Biochemist: Which surface does this nanobody cover on its target, a thioredoxin from Bacillota?

Target sequence: MREITDKEFYELSKTDSVKLFDFWAPWCGPCKMLAPVLEEVSNELTNIEFYKLNVDENQEAASEYGVMSIPTLLIMKNGEVLAEKSGYLPKEALKEFLSKY

Starting nanobody: QVQLQESGGGLVQAGGSLKLSCTASGLTLSTNRMGWFRQIARKKREFVASIGSRFGVTNYLDSVKGRFIISRDDAKNTLYLQMNSLKPEDTAVYYCAALGPGGYFNTEENYEYWGQGTQVTVSS

Backbone model:
């Protein structure tokens, strides 16, 4: 999964493809548990673009979108938030959550 | 020095509307995520709504979504909360708050600056 900056987040979130943004940090245990799950799913769901954003280094998007905790997954298209999910998910739950996009 | 001052509270009948204002000094709304919290008597203060500093991305407590509208006027350095379809359970002291410069998570602990509160009372 590609790691991006706040600037790249704002550019990518406005495009018309469905995108998943993973808000994470190196100190976050559940984020580290979720990372391999996201990597597997990203290889299986090719209609969704997967990105990750380290909130310790890139704080503007988290603040702007009112992120309350990490990990948080934002699903976006055309500048709009389609869905938000916080916390760890196992692979099948993540695929179910994403099945409607 | 940062000051936040709420106004616009009062007594209103159920189903009615009120608009709260919060005027800021010592900070500009364009630099901080701003929010409204409320304190229902003898309960923990709870998040109501917040608005981002750059694109105005809003978040709402589920029970107020569709009834309350947060907005801001950067020229007047003023935050607003339009409260429609008010219910007796909306009775509370409403606080304006601003996210601190070191906080980025939208949690009460990261809101560093607070107003003194304005009472909203909704009668049946």
């Amino acid at each position: 999964m590609r790691e991006i900056t706040d600037k790249e987040f704002y550019e990518l979130s406005k495009t018309d493809s469905v995108k998943l943004f993973d808000f994470w940090a190196p100190w976050c245990g559940p984020c580290k548990m979720l990372a391999p799950v996201l990597e597997e799913v990203s290889n299986e769901l090719t209609n969704i673009e997967f990105y990750k954003l380290n909130v310790d280094e890139n704080q503007e998007a988290a603040s702007e979108y009112g992120v309350m905790s990490i990990p948080t997954l934002l699903i976006m298209k055309n500048g709009e938030v389609l869905a938000e999910k916080s916390g760890y998910l196992p692979k099948e739950a993540l695929k179910e959550f994403l099945s409607k996009y | 020095q940062v000051q936040l001052q709420e106004s616009g509270g009062g007594l209103v009948q159920a189903g009615g509307s009120l608009k709260l204002s919060c005027t800021a000094s010592g900070l500009t709304l364009s630099t901080n995520r701003m929010g409204w919290f409320r304190q229902i008597a003898r309960k923990k203060r709870e998040f109501v709504a917040s608005i981002g500093s750059r694109f105005g991305v809003t978040n709402y407590l589920d029970s107020v979504k569709g009834r309350f509208i947060i907005s801001r006027d950067d020229a007047k350095n003023t935050l607003y909360l339009q409260m429609n379809s008010l219910k007796p359970e909306d009775t509370a002291v409403y606080y304006c708050a601003a996210l601190g410069p070191g906080g980025y998570f939208n949690t009460e602990e990261n809101y560093e600056y607070w107003g003194q509160g304005t009472q909203v009372t909704v009668s049946s």

Structural biologist: It covers the target's helix from Q59 to Y65, the following loop from G66 to I70, and nearby Y10, V55 and D56. The binder's CDR2 gathers around target E64, while CDR3 lies along the loop. Numbering is sequential along each chain, without an antibody scheme. All structures and effects here are computed, with outcomes drawn from interface scores and not from experiment.

Biochemist: What happens with R to Q at position 33 and Y to N at position 104?

Structural biologist: The modelled interaction gets weaker. In CDR1, R33 hydrogen-bonds to the backbone of target S63 and E64 and rests on G66. In CDR3, Y104 lies against target V55 and Q59 and hydrogen-bonds to D56. Both replacements are shorter and may fall out of reach, but the mutant has no reliable pose, and either could be responsible.

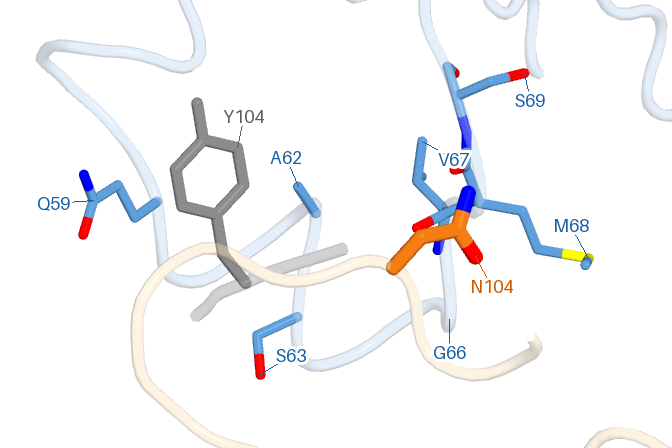
Y to N at position 104, overlaid on the earlier pose near target Q59, A62 and S63, with the old side chain gray, the new one orange and target residues blue. In every panel, a dashed line is a polar contact in that particular model; the text counts only contacts that most of the models share.

Biochemist: And V to R at position 57, in CDR2?

Structural biologist: Computed binding goes down sharply. The binder's V57 sits against target E64 and Y65, with a backbone hydrogen bond to E64. Arginine yields no trustworthy pose despite the nearby acid, so I infer that this spot prefers a nonpolar surface to a charge.

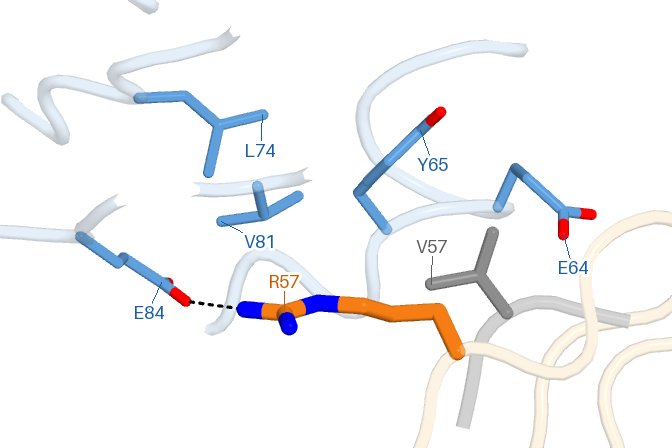
V to R at position 57, beside target E64, Y65 and V81.

Biochemist: How does N to Y at position 59 fare?

Structural biologist: It is strongly disfavored by the calculation. The binder's N59, in CDR2, only grazes target Y65 and G66, so it has little contact to lose. A rigid ring may fit poorly there, though no dependable pose confirms that.

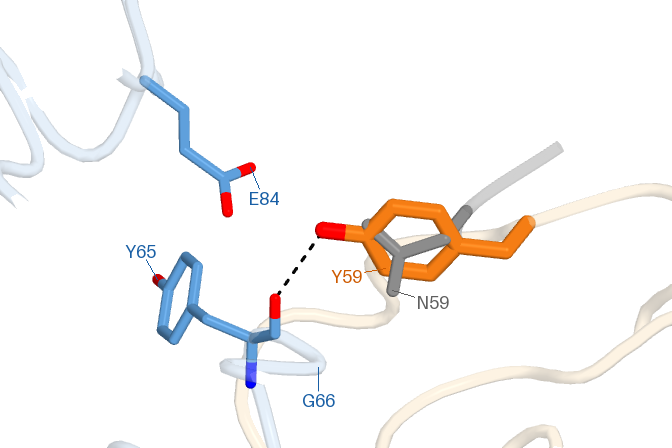
N to Y at position 59, near target Y65, G66 and E84.

Biochemist: What about Y to H at position 104?

Structural biologist: That mutant underperforms badly in silico and cannot be placed with confidence. Histidine's smaller ring probably cannot both cover target V55 and Q59 and reach D56, as tyrosine does with its hydroxyl.

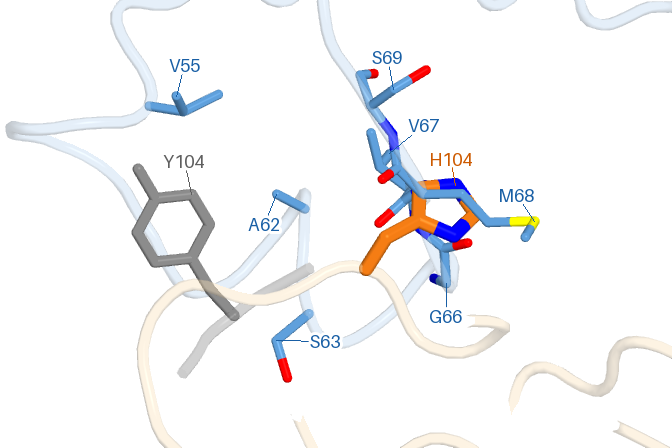
Y to H at position 104, superimposed on the earlier pose near target V55, A62 and S63.

Biochemist: Take F to Y at position 55 with F to H at position 105.

Structural biologist: The pair is far inferior by the score. The binder's F55 leans on target Y10 and E64, and its F105 on V67, M68, S69 and I70. Both substitutions add polarity, which may be costly on that largely greasy loop, but the pose is uncertain and their effects cannot be separated.

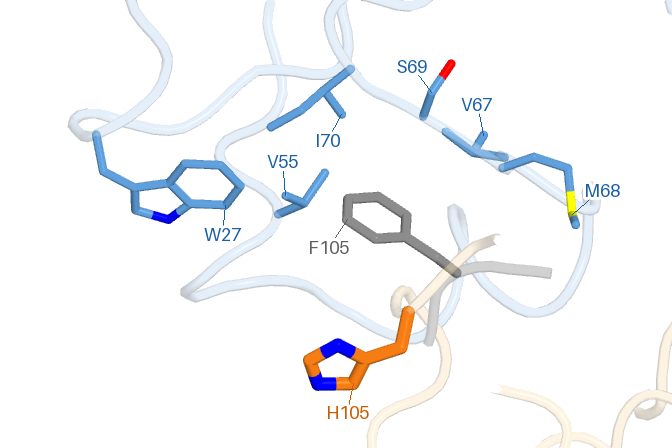
F to H at position 105, among target W27, V67, M68 and I70.

Biochemist: What does S to R at position 53 do?

Structural biologist: The modelled interaction gets much weaker. The binder's S53 is one of several CDR2 residues making backbone hydrogen bonds with target E64. No convincing pose emerges with arginine, whose bulk may crowd that cluster.

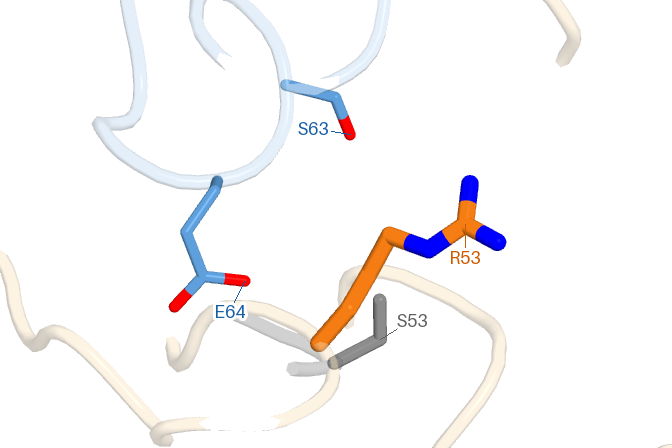
S to R at position 53, laid onto the earlier pose beside target S63 and E64.

Biochemist: And N to S at position 106?

Structural biologist: Computed binding goes down, so the starting design remains the running best. In CDR3, N106 rests on target G66 and pairs backbone to backbone with V67. Serine could keep that bond in principle, so the asparagine side chain may contribute packing or loop shape. The mutant's pose is too uncertain to tell.

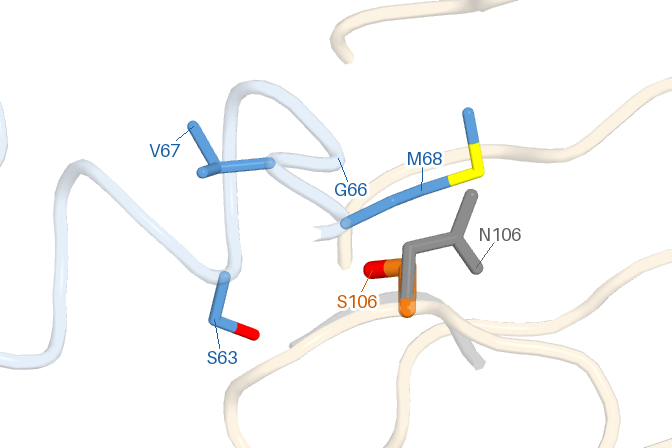
N to S at position 106, near target G66, V67 and M68.

Biochemist: How about S to Q at position 53 with V to Y at position 57?

Structural biologist: This mutant outperforms the start in silico and becomes the running best. Both binder positions keep their backbone bonds to target E64. Q53 adds hydrogen bonds to target S63 and the E60 backbone, and lies against S63 and E64. Y57 retains valine's contacts with target E64 and Y65 and extends to V81. A longer polar arm and a broader ring both seem useful, though neither can claim the gain alone.

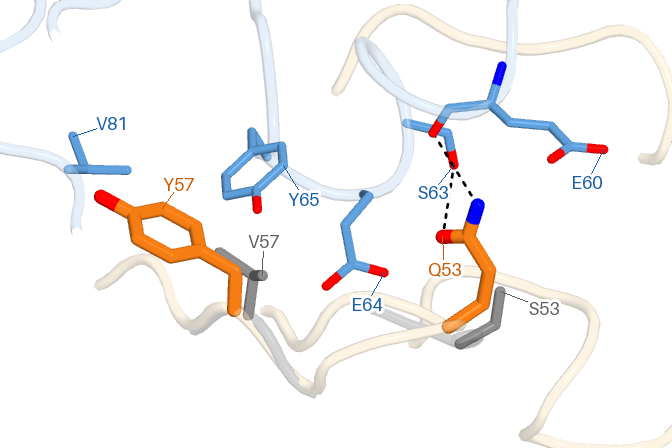
S to Q at position 53 and V to Y at position 57, with target E60, S63, E64, Y65 and V81.

Biochemist: From there, what follows Q to H at position 53?

Structural biologist: It is inferior by the score. Histidine keeps only the backbone bond to target E64, losing glutamine's packing and its bonds to E60 and S63. Presumably a stiff ring cannot put its polar atoms where the flexible amide does.

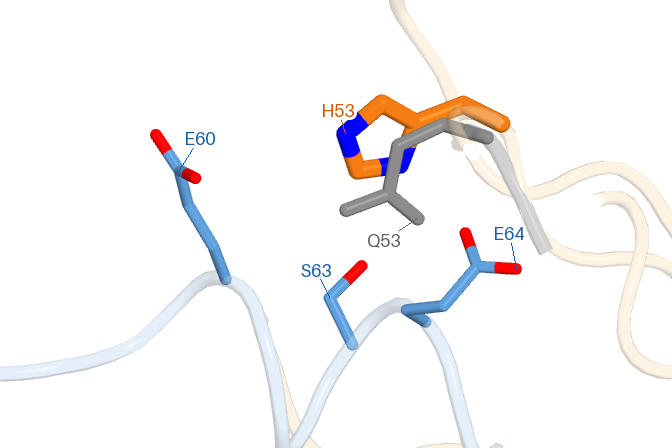
Q to H at position 53, beside target E60, S63 and E64.

Biochemist: What of Y to R at position 57 plus F to G at position 105?

Structural biologist: Computed binding drops steeply, with no credible pose. The binder gives up one ring on target E64, Y65 and V81, and another on W27 and the loop from V67 to I70. Arginine at 57 already fares poorly alone, so the glycine's share is unknown.

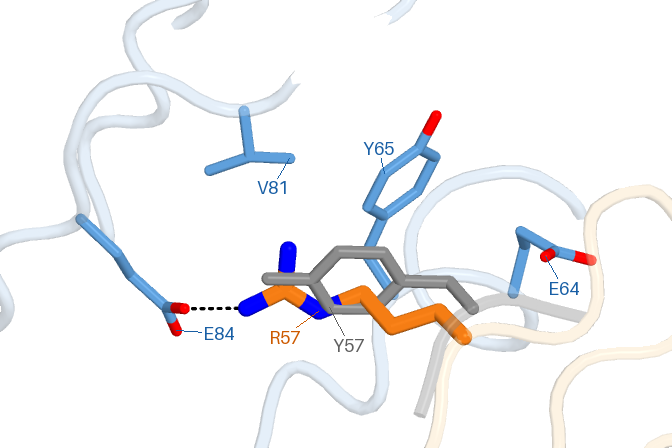
Y to R at position 57, near target E64, Y65, V81 and E84.

Biochemist: And Y to G at position 104?

Structural biologist: The calculation heavily disfavors it and settles on no firm pose. In the running best, Y104 touches target A62 as well as V55 and Q59, and still bonds to D56. Glycine has no side chain to do any of that, and may also loosen CDR3.

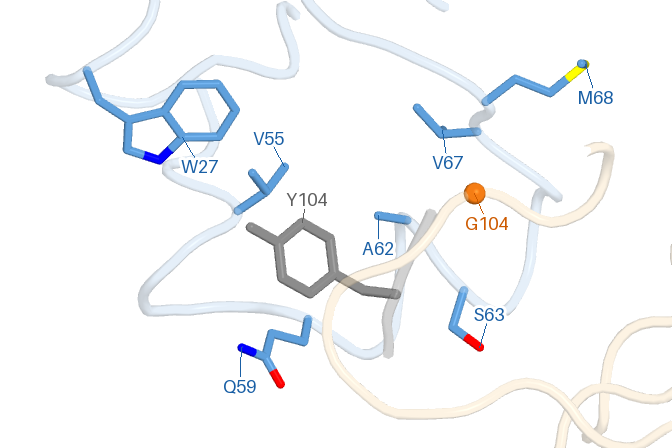
Y to G at position 104, overlaid on the earlier pose near target V55, Q59 and A62.

Biochemist: What about Y to R at position 104?

Structural biologist: The modelled interaction is again far weaker, and the placement unreliable. Arginine could in principle pair with target D56, but length and charge apparently cannot replace tyrosine's broad ring and hydroxyl.

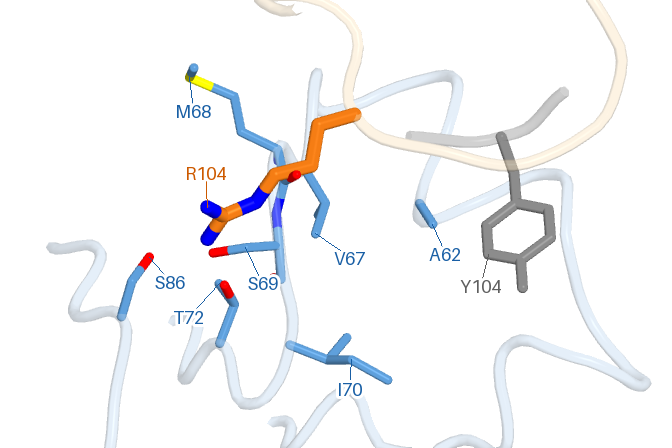
Y to R at position 104, set on the earlier pose near target A62, V67 and M68.

Biochemist: Consider R to M at position 33 with R to W at position 54.

Structural biologist: Together they underperform by a wide margin in silico. Methionine cannot make the binder R33's side-chain hydrogen bonds to the backbone of target S63 and E64. Tryptophan puts a bulky ring where R54 meets target Y10. Two positive charges also vanish beside an acidic helix. Lacking a secure pose, I cannot apportion the loss.

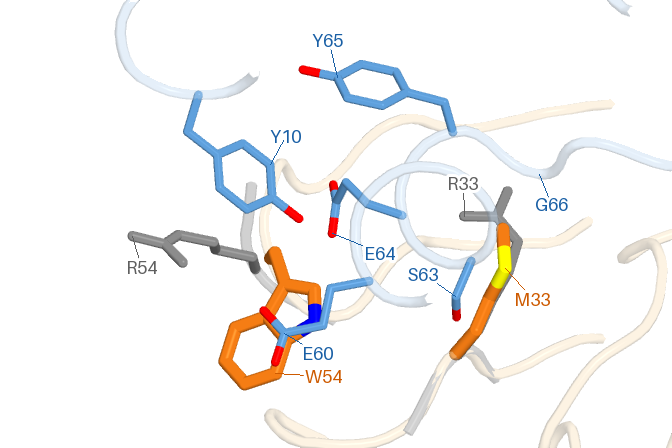
R to M at position 33 and R to W at position 54, laid onto the earlier pose near target Y10, E60, S63 and E64.

Biochemist: How does N to R at position 59 turn out?

Structural biologist: Computed binding goes up greatly, making this the running best. Where asparagine hardly meets the target, the binder's R59 hydrogen-bonds to the backbone of Y65 and G66, rests on G66 and forms a salt bridge with E84. Given tyrosine's result here, the gain likely comes from flexible reach and positive charge more than from size.

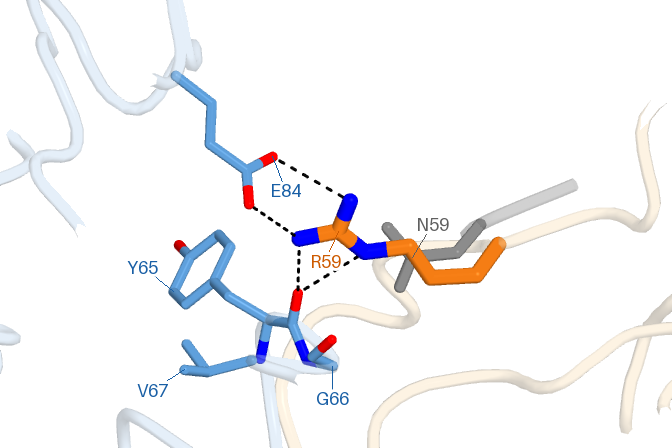
N to R at position 59, with target Y65, G66, V67 and E84.

Biochemist: And L to F at position 99 with P to R at position 101?

Structural biologist: The modelled interaction gets weaker. In CDR3, F99 merely brushes target S63, as leucine does, while R101 trades proline's faint touch on target Q59 for no lasting contact. Elsewhere, the binder's F55 loses a contact with target K14. Removing proline might alter the loop, but these contacts do not clearly explain the decline.

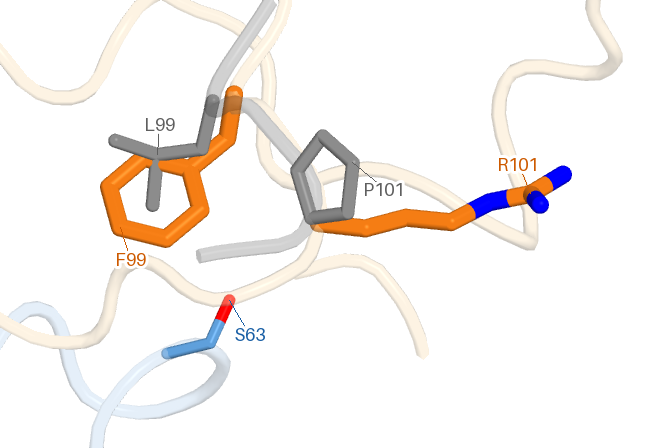
L to F at position 99 and P to R at position 101, with target S63.

Biochemist: What does R to K at position 54 change?

Structural biologist: Computed binding stays about level, and the running best keeps arginine. Lysine preserves the contact with target Y10 and the backbone bond to E64, while the binder's F105 picks up target V55. Either long, basic side chain seems to serve.

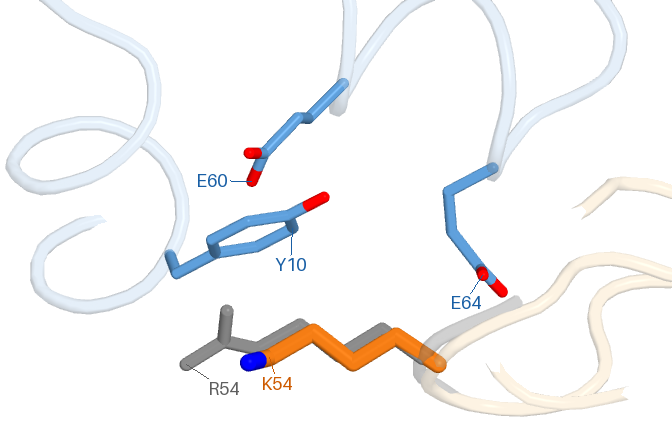
R to K at position 54, near target Y10, E60 and E64.

Biochemist: And F to L at position 55?

Structural biologist: It is superior by the score and becomes the running best. Leucine still sits against target Y10 and E64 and keeps the backbone bond to E64, but no longer reaches K14. The binder's F105 gains target V55 and loses S69. Those shifts do not obviously explain the improvement; perhaps the smaller side chain fits more comfortably.

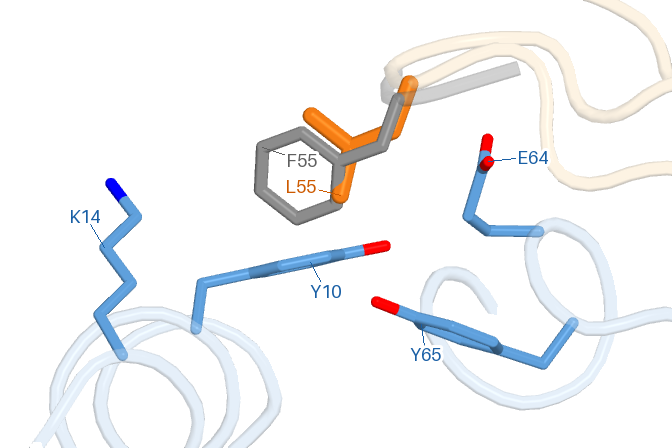
F to L at position 55, among target Y10, K14, E64 and Y65.

Biochemist: What about R to G at position 59 with N to D at position 106?

Structural biologist: This mutant is strongly disfavored by the calculation and has no dependable pose. Glycine removes the binder's salt bridge to target E84 and its bonds to Y65 and G66. Aspartate puts a negative charge by target G66 and V67, where backbone carbonyls could repel it. Either may contribute.

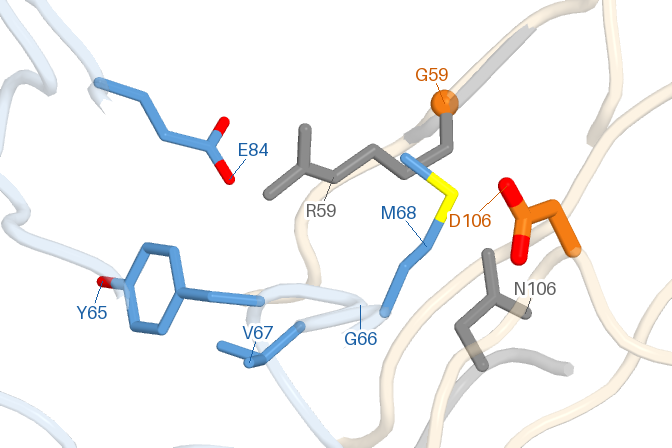
R to G at position 59 and N to D at position 106, overlaid on the earlier pose near target G66, V67 and E84.

Biochemist: Which design comes out best overall?

Structural biologist: The one carrying Q53, L55, Y57 and R59. Its predicted binding is far stronger than the start's, and its interface is modelled with confidence.

Final nanobody: QVQLQESGGGLVQAGGSLKLSCTASGLTLSTNRMGWFRQIARKKREFVASIGQRLGYTRYLDSVKGRFIISRDDAKNTLYLQMNSLKPEDTAVYYCAALGPGGYFNTEENYEYWGQGTQVTVSS

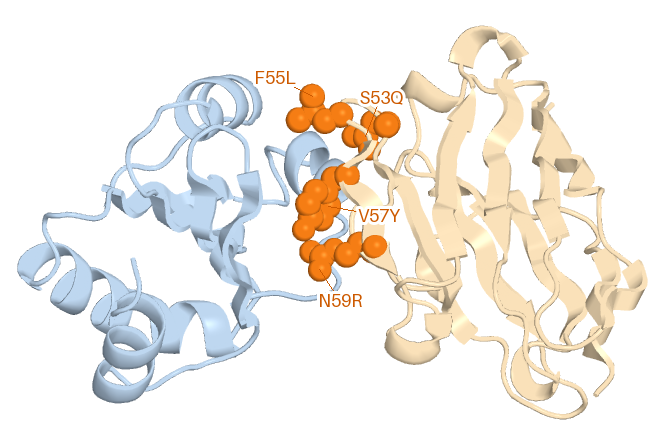
The whole final complex, with the target pale blue, the binder pale orange and the side chains that differ from the start as orange spheres.

Biochemist: So what does this target want from a binder?

Structural biologist: The predictions favor a CDR2 that holds target E64 through backbone hydrogen bonds from positions 53 to 57. Around that core they favor a flexible amide at 53, a long basic residue at 54, leucine at 55 and an uncharged packing residue such as tyrosine at 57. The clearest single gain is arginine at 59, reaching target E84 and the backbone of Y65 and G66.

In CDR3, they favor tyrosine at 104, spanning target V55, D56 and Q59, and asparagine at 106 against the loop. The binder's R33 and hydrophobic F105 also look worth keeping, though they change only in paired substitutions.

The predictions disfavor arginine or histidine at 53, arginine at 57, tyrosine at 59, serine at 106 and every tested replacement of Y104. Despite the target's acidic residues, added positive charge appears to help only where it has room and a partner within reach.